# Changing a minibinder against SINAT6

The target is the probable inactive E3 ubiquitin-protein ligase SINAT6 from Arabidopsis thaliana.

Target sequence: MEPRINDLQVESRVHELLDFPVHTNQISSAIYECPNDHIENPKKKPYNCPHSGAKCDVTGDIQRLLLHLRNDHNVEMSDGRSFSHRYVHHDPKHLHHATWMLTLLDCCGRKFCLYFEAFHLRKTPMYMAFMQFMGDEEEAMSFSYSLQVGGNGRKLTWQGVPRSIRDSHKTVRDSQDGLIITRKLALFFSTDNNTTDKELKLKVSGRVWREQPVSI

Starting binder sequence: RRILVEIRVRSRRPGDVTVRIVLYDQDGNQVAENIFTLYVEENPVSLANEFDVDGDVGDYITVIVYVSAPDGEEAVAENRLYFPREDDQ

The two are predicted to dock like this:
């Protein structure tokens, strides 16, 4: 019996075609000039590439991984202070497992990975949205993030601390550390009209922020 | 407005997949769509699809790419394209 794994990946980029050059605000262009902290630190363990889907063995510091994600995985960056992503799926009842393209979020002078996945817990089909911090576990504790889904008069909000990318995205998913909903609930949020075939149309909104120290 | 959607598709299992590219305006109305079959393998397959979209789509469009295998595996990509405004210049 062959195991069920996510073998399929898609990446996309979108541009407006114009007759002459125009500055685009859709492409995140924050580029680190210096790929390291100027001094090599052999004591710091490199990070694994946080890309989900196809196997990637690339390792390095955060600046190197940011370039790698953009150049080799075509990952786009969004503003992490306030974001909204719409996830759509035409035929959800036949989907066993899927991973949407990783989104990088920029906030607070740091970078975060937003994941969205479909999977099964035993026999129950689920969706999960969750975030990880591109950095170490100790600094990750200084952040919070929230994710929100809803529709048809109902709303569900998750708030938590982003796990470090030292943990694989699979480890975080399997620990259920994020916004998890059943496919049934996700389709309830997606339903605009009574239709014979239900599609997933899930808007995931959220934000990331740095927690303030307790005031003296 | 002329919108170019570039996609990159790969699969660890070589075979044909169905690709659906759909464009929505800011209000969630579908304004463009293309559906086709693509043979994919572990080496990525890239293509570009141009859409001609009515100029009154609002401040942005949302582009969603669905890729479906015959066994029911699906992959999805979503992007938002914001249009420049006179006020931003």
């Amino acid at each position: 019996m062959e195991p069920r794994i996510n073998d399929l990946q898609v990446e996309s980029r979108v541009h407006e075609l114009l007759d002459f050059p125009v500055h685009t605000n859709q492409i995140s262009s924050a580029i680190y000039e210096c790929p390291n902290d100027h001094i090599e630190n052999p004591k710091k363990k490199p990070y694994n590439c946080p890309h989900s889907g196809a196997k990637c063995d690339v390792t390095g510091d955060i600046q190197r991984l940011l370039l790698h994600l953009r150049n080799d995985h075509n990952v786009e960056m969004s503003d992490g202070r306030s974001f909204s992503h719409r996830y759509v799926h035409h035929d959800p009842k036949h989907l066993h497992h899927a991973t949407w393209m990783l989104t990088l979020l920029d906030c607070c002078g740091r970078k975060f990975c937003l994941y969205f996945e479909a999977f099964h817990l035993r026999k129950t089909p689920m969706y999960m949205a969750f975030m990880q911090f591109m950095g170490d576990e100790e600094e990750a504790m200084s952040f919070s993030y929230s994710l929100q889904v809803g529709g048809n008069g109902r709303k569900l909000t998750w708030q938590g601390v982003p796990r470090s990318i030292r943990d694989s995205h699979k480890t975080v998913r399997d620990s259920q550390d994020g916004l998890i909903i059943t496919r049934k609930l996700a389709l309830f949020f997606s339903t605009d009209n009574n239709t014979t075939d239900k599609e997933l149309k899930l808007k995931v909104s959220g934000r990331v922020w740095r927690e303030q120290p307790v005031s003296i | 407005r002329r919108i170019l959607v570039e996609i990159r598709v790969r699969s660890r299992r070589p075979g044909d997949v169905t690709v659906r590219i759909v464009l929505y305006d800011q209000d969630g109305n579908q304004v463009a769509e293309n559906i086709f079959t693509l043979y994919v393998e572990e080496n990525p397959v890239s293509l570009a699809n141009e859409f001609d979209v009515d100029g009154d789509v609002g401040d942005y469009i949302t582009v969603i790419v669905y890729v479906s295998a015959p066994d029911g595996e699906e992959a999805v990509a979503e992007n938002r394209l914001y249009f420049p405004r006179e006020d931003d210049q």

All structures and outcomes here are computed predictions, plausible but unverified by measurement.

## Arg12→Lys and Tyr66→His

Against the target, the Arg12→Lys, Tyr66→His form is predicted to perform on a par with the starting binder, which remains our baseline. The changes keep a positive charge in a binder loop and put a smaller ring on strand 5. Neither design can be placed reliably on the target, so we have no contacts to interpret.

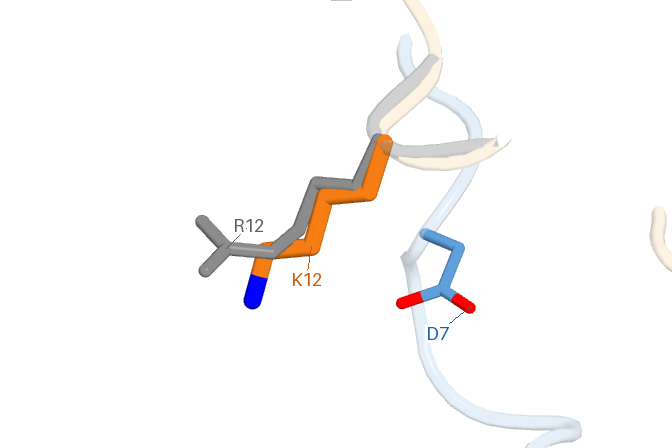
Arg12→Lys near target Asp7, with the old binder overlaid on the new pose, the old side chain gray, the new orange and target residues blue. Here and below, any dashes link polar atoms that lie close in one sampled model; the discussion ignores those that don't recur across predictions.

## Arg13→Lys, Val76→Tyr, Ala77→Gln and Phe83→His

Carrying Arg13→Lys, Val76→Tyr, Ala77→Gln and Phe83→His, the binder is expected to be weaker than the baseline. Two loop residues change and two side chains on strand 6 grow. Its placement remains uncertain, leaving the loss unexplained.

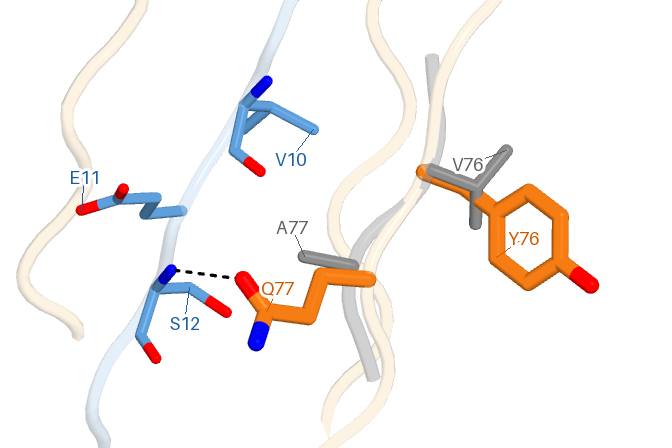
Ala77→Gln and Val76→Tyr, overlaid near target Val10, Glu11 and Ser12.

## Glu6→Pro and Asn79→Asp

Note on Glu6→Pro and Asn79→Asp: predicted binding goes down. Proline removes a backbone hydrogen-bond donor from strand 1, while aspartate adds charge to strand 6. Either could hurt, but there is no dependable pose to consult.

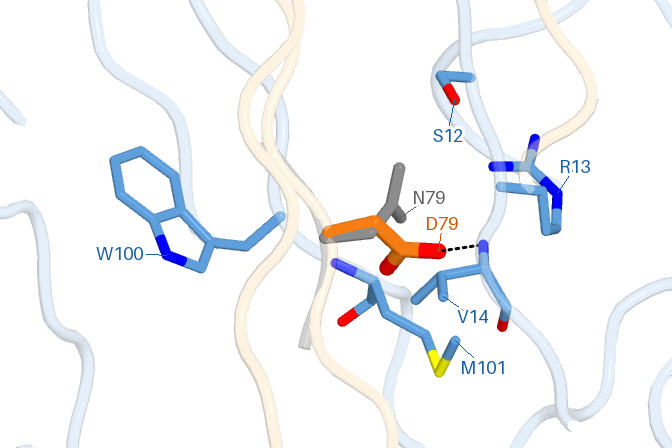
Asn79→Asp, overlaid near target Ser12, Arg13 and Val14.

## Val67→Arg

The Val67→Arg form performs worse than the baseline in the prediction. A compact hydrophobic residue on strand 5 becomes long and charged. That might disturb the sheet's packing, though the complex is still too uncertain to say.

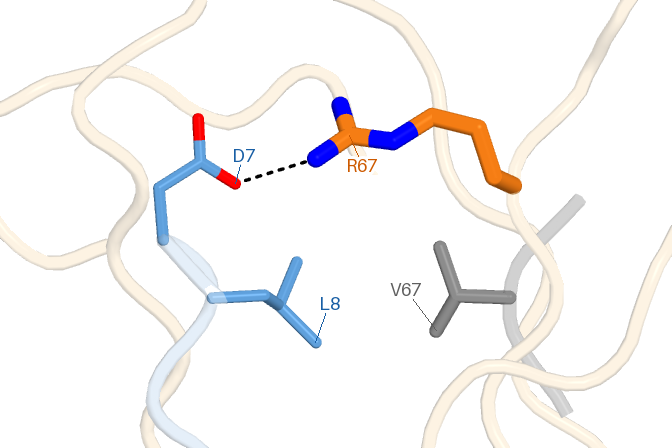
Val67→Arg, overlaid near target Asp7 and Leu8.

## Ser46→Asn and Leu47→Asp

With Ser46→Asn and Leu47→Asp, the binder is predicted to be far stronger, and it becomes the baseline.

A credible pose now appears, with binder strand 4 alongside a target strand. Binder Asn46 pairs its backbone with target Arg86 and Val88, hydrogen-bonds to His85 and the Arg86 backbone, and rests against Tyr87. Binder Asp47 lies against target Val88. Asparagine's amide can both donate and accept hydrogen bonds, which may help align the strands, but we cannot divide the credit between the changes.

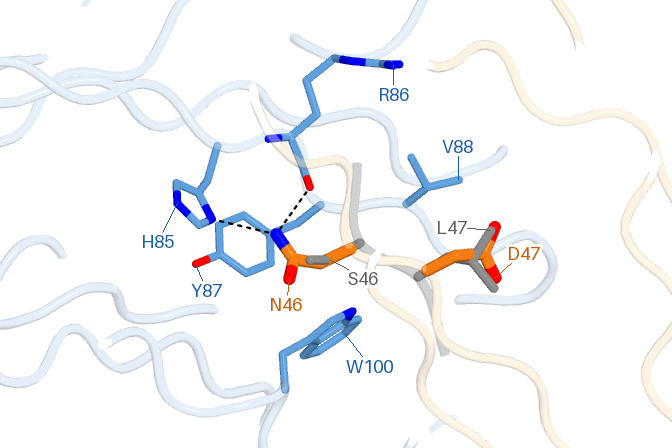
Ser46→Asn and Leu47→Asp, overlaid beside target His85 through Val88 and Trp100.

## Asn49→Val

Note on Asn49→Val: computed binding goes up, making this candidate the baseline.

Both side chains merely graze target His90, so the benefit looks indirect. Valine favors β-strands and may steady strand 4. Elsewhere, binder Leu4 gains contact with target Ala98 and Thr99, and binder Glu6 trades a hydrogen bond to the target's Met101 backbone for one to His15. Binder Arg2 and Ala48 lose hydrogen bonds to the target backbone.

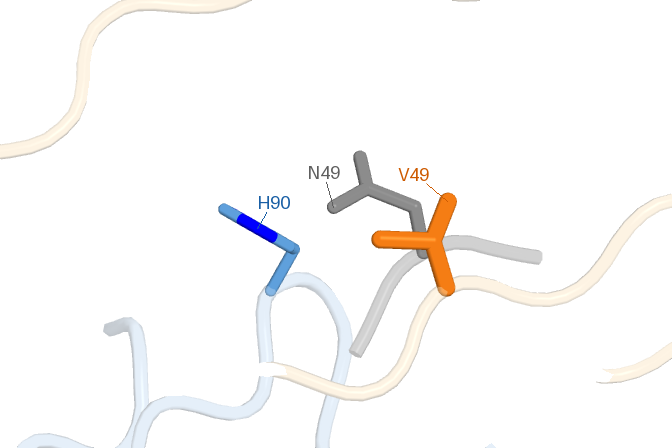
Asn49→Val beside target His90.

## Glu6→Pro, Tyr39→Phe, Asn46→Thr and Glu73→Arg

Against the target, the form with Glu6→Pro, Tyr39→Phe, Asn46→Thr and Glu73→Arg is predicted to perform far worse than the baseline.

Binder positions 6, 39 and 46 retain backbone bonds, but side-chain hydrogen bonds disappear: from position 6 to target His15 and Thr99, and from position 46 to target His85 and Arg86. Binder Arg73 gains a salt bridge with target Asp7 but gives up bonds to the Asp7 and Leu8 backbone. Together, these losses plausibly outweigh the better charge match.

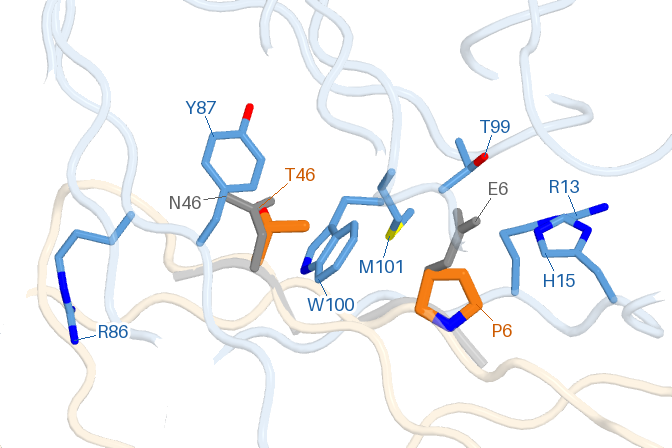
Glu6→Pro and Asn46→Thr among target Arg13, His15, Arg86, Tyr87 and Thr99 through Met101.

## Glu50→Tyr, Val63→Phe, Glu73→Thr and Val76→Tyr

Carrying Glu50→Tyr, Val63→Phe, Glu73→Thr and Val76→Tyr, the binder is expected to be weaker than the baseline.

Binder position 50 shifts from target Leu17 to His94 and Leu95, while the rings at 63 and 76 find no new partners. Binder Thr73 still touches target Leu8 but seems too short to bond to the backbone there, one possible source of the decline.

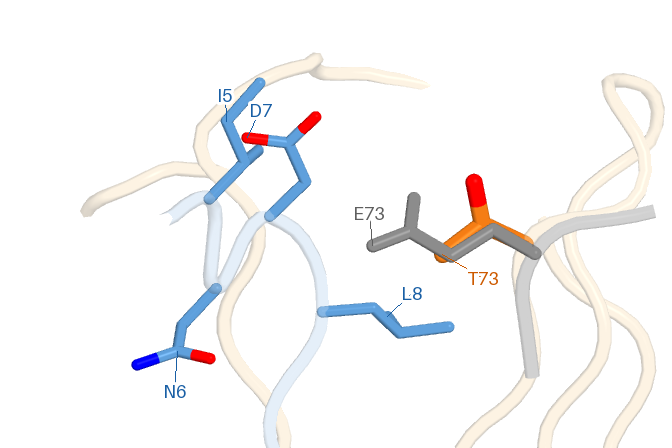
Glu73→Thr beside target Ile5 through Leu8.

## Val9→Trp and Arg10→Leu

Note on Val9→Trp and Arg10→Leu: predicted binding falls sharply, and the pose becomes unreliable.

In the baseline, binder Val9 sits against target Val10, and binder Arg10 pairs its backbone with target Gln9 while forming a salt bridge to Glu76. Tryptophan may crowd this stretch of strand 1, and leucine cannot keep the salt bridge. Either could contribute.

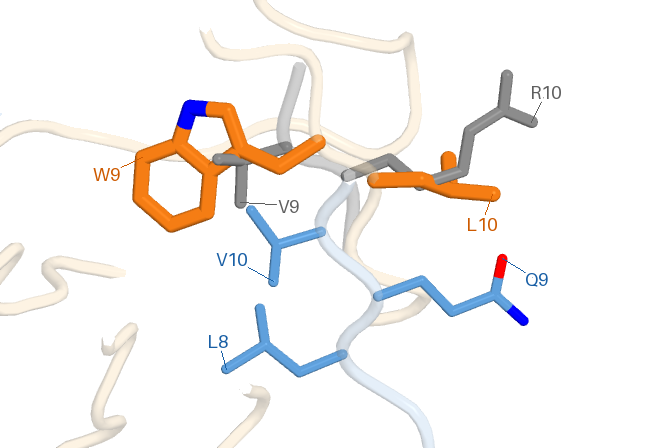
Arg10→Leu and Val9→Trp, overlaid near target Leu8, Gln9 and Val10.

## Arg12→Lys

The Arg12→Lys form is modelled as on a par with the baseline and is set aside. Either loop residue lies against target Asp7 and bonds to it backbone to backbone. Preserving both charge and main-chain contact probably makes the swap neutral.

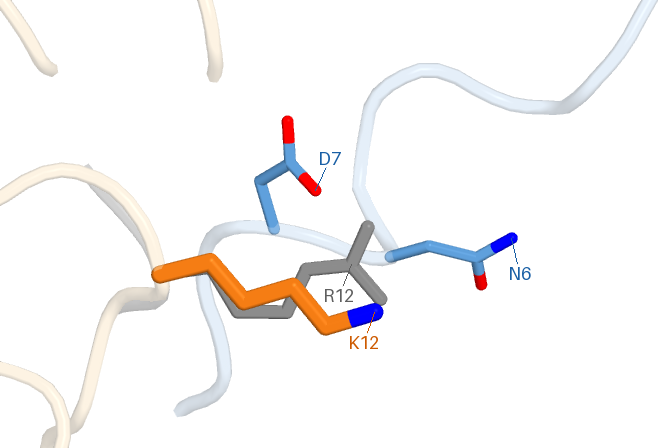
Arg12→Lys beside target Asn6 and Asp7.

## Glu41→Trp and Phe83→Ile

With Glu41→Trp and Phe83→Ile, the binder is predicted to be far weaker than the baseline and has no trustworthy placement.

Both are loop positions. Binder Glu41 offers a salt bridge to target Arg86, and binder Phe83 leans on target Glu16. Replacing the charge with bulk, removing the flat ring, or both may unsettle the complex.

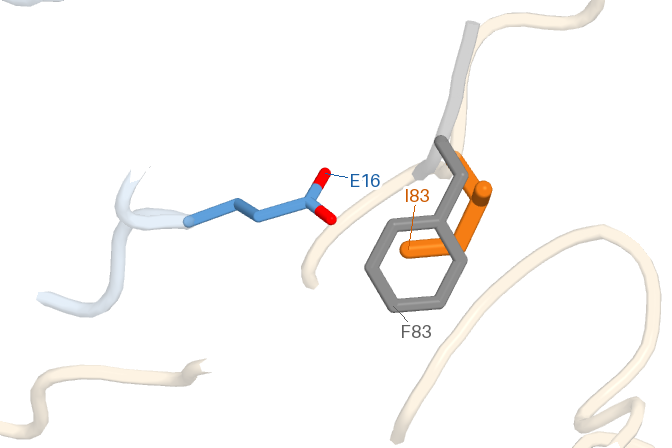
Phe83→Ile, overlaid near target Glu16.

## Glu73→Gln

Note on Glu73→Gln: computed binding stays put, as does the baseline.

Glutamine keeps the hydrogen bonds from strand 6 to the backbone of target Asp7 and Leu8, and replaces the like-charge encounter with Asp7 by a hydrogen bond. This suggests that charge matters little here. Binder Glu41 also loses its salt bridge, so that bridge alone may not explain the previous candidate.

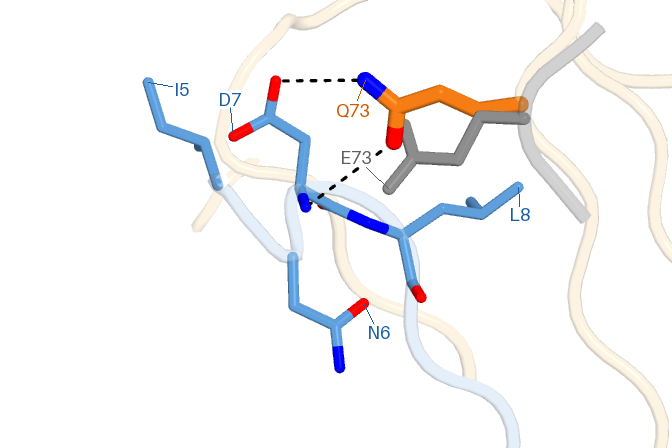
Glu73→Gln beside target Ile5 through Leu8.

## Arg12→Lys, Glu41→Asp, Glu73→Leu and Glu74→Arg

Against the target, the form with Arg12→Lys, Glu41→Asp, Glu73→Leu and Glu74→Arg is expected to perform worse than the baseline.

Binder Lys12 still holds target Asp7, binder Asp41 keeps the bridge to target Arg86, and position 74 remains peripheral. Binder Leu73 touches target Leu8 but cannot hydrogen-bond through its side chain. That echoes the threonine and arginine candidates, though none isolates position 73.

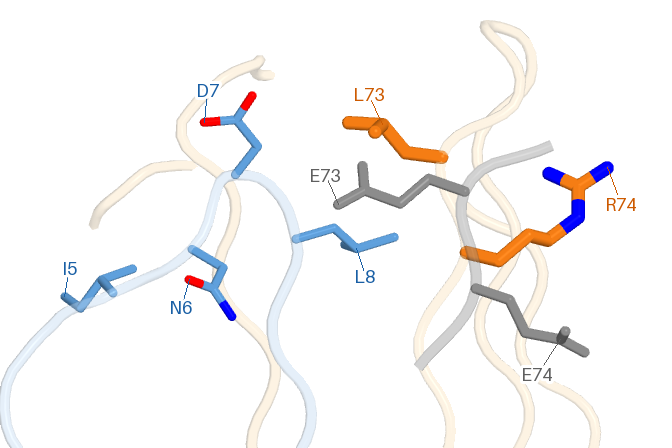
Glu73→Leu and Glu74→Arg beside target Ile5 through Leu8.

## Arg12→Lys, Asp52→Thr, Asp71→Ser and Ala77→Ser

Carrying Arg12→Lys, Asp52→Thr, Asp71→Ser and Ala77→Ser, the binder is predicted to be slightly stronger, and all four changes enter the baseline.

On strand 6, binder Ser77 keeps alanine's contact with target Val10 and adds a hydrogen bond to Ser12. Binder Lys12 preserves the contacts with target Asp7, while positions 52 and 71 make no lasting contact before or after. The small added hydroxyl is an attractive explanation, but it is not tested alone.

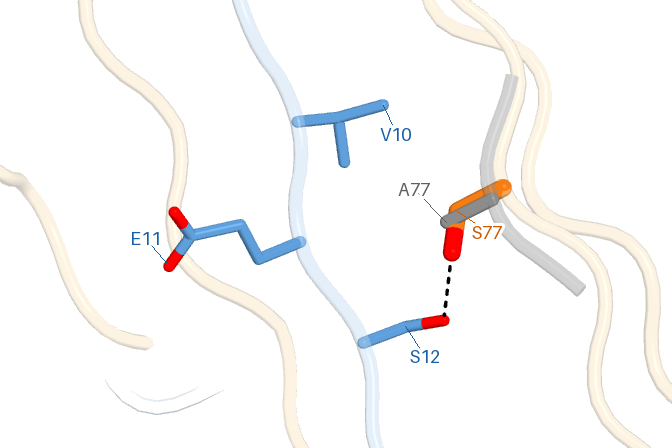
Ala77→Ser beside target Val10, Glu11 and Ser12.

## Ser11→Asp and Val76→Thr

Note on Ser11→Asp and Val76→Thr: predicted binding holds level, and neither is kept.

Binder position 11 stays against target Leu8 but loses its bond to the Asp7 backbone, while position 76 only brushes target Val10. Binder Arg8 switches its salt bridge from target Glu11 to Glu76. Gains and losses may cancel.

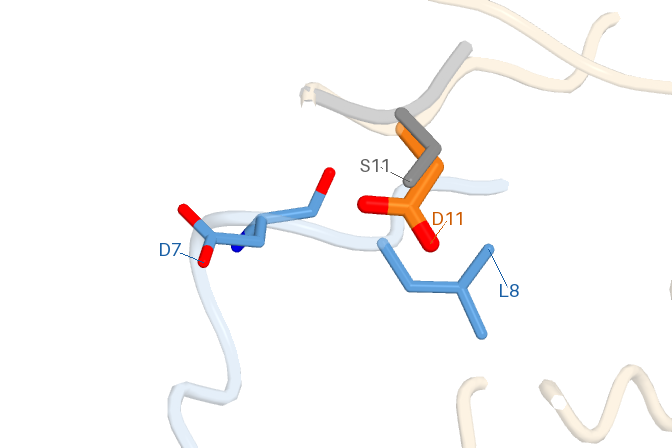
Ser11→Asp beside target Asp7 and Leu8.

## Val76→Thr

The Val76→Thr form is computed to perform on a par with the baseline, which stands. Threonine resembles valine in shape, and both only skim target Val10, so the hydroxyl probably has little to act on.

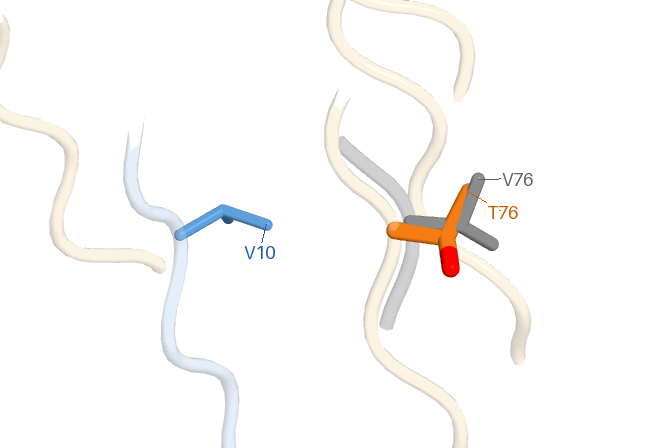
Val76→Thr beside target Val10.

## The resulting binder and what SINAT6 wants

The best design carries Arg12→Lys, Ser46→Asn, Leu47→Asp, Asn49→Val, Asp52→Thr, Asp71→Ser and Ala77→Ser. It is predicted to bind far better than the start, with a confidently modelled interface.

Final sequence: RRILVEIRVRSKRPGDVTVRIVLYDQDGNQVAENIFTLYVEENPVNDAVEFTVDGDVGDYITVIVYVSAPSGEEAVSENRLYFPREDDQ

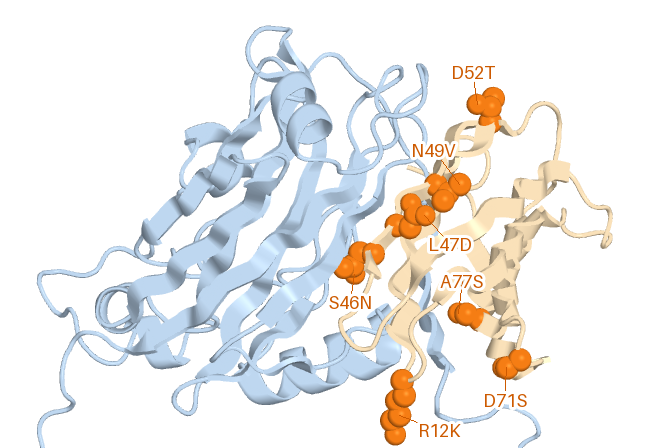
The final complex, with the target pale blue, the binder pale orange and side chains that differ from the start as orange spheres.

The predictions favor a binder that pairs with two target strands. Binder strand 1 and the following loop run along target Asp7 through Leu17, supported by hydrophobic Leu4 and Val9 and charged Glu6, Arg8 and Arg10 on the binder. Strand 4 pairs with target Arg86 and Val88. Here they favor binder Asn46 together with Asp47, and a strand-forming valine at 49.

On strand 6, they favor a long hydrogen-bonding side chain at 73, glutamate or glutamine, and possibly a small hydroxyl at 77. Binder position 12 accepts arginine or lysine, and 76 valine or threonine.

They argue against arginine at binder position 67, tried only in the starting design. More tentatively, since these changes come in groups, they disfavor proline at 6, tryptophan at 9 with leucine at 10, tryptophan at 41 with isoleucine at 83, and side chains that surrender the hydrogen bonds at 46 or 73.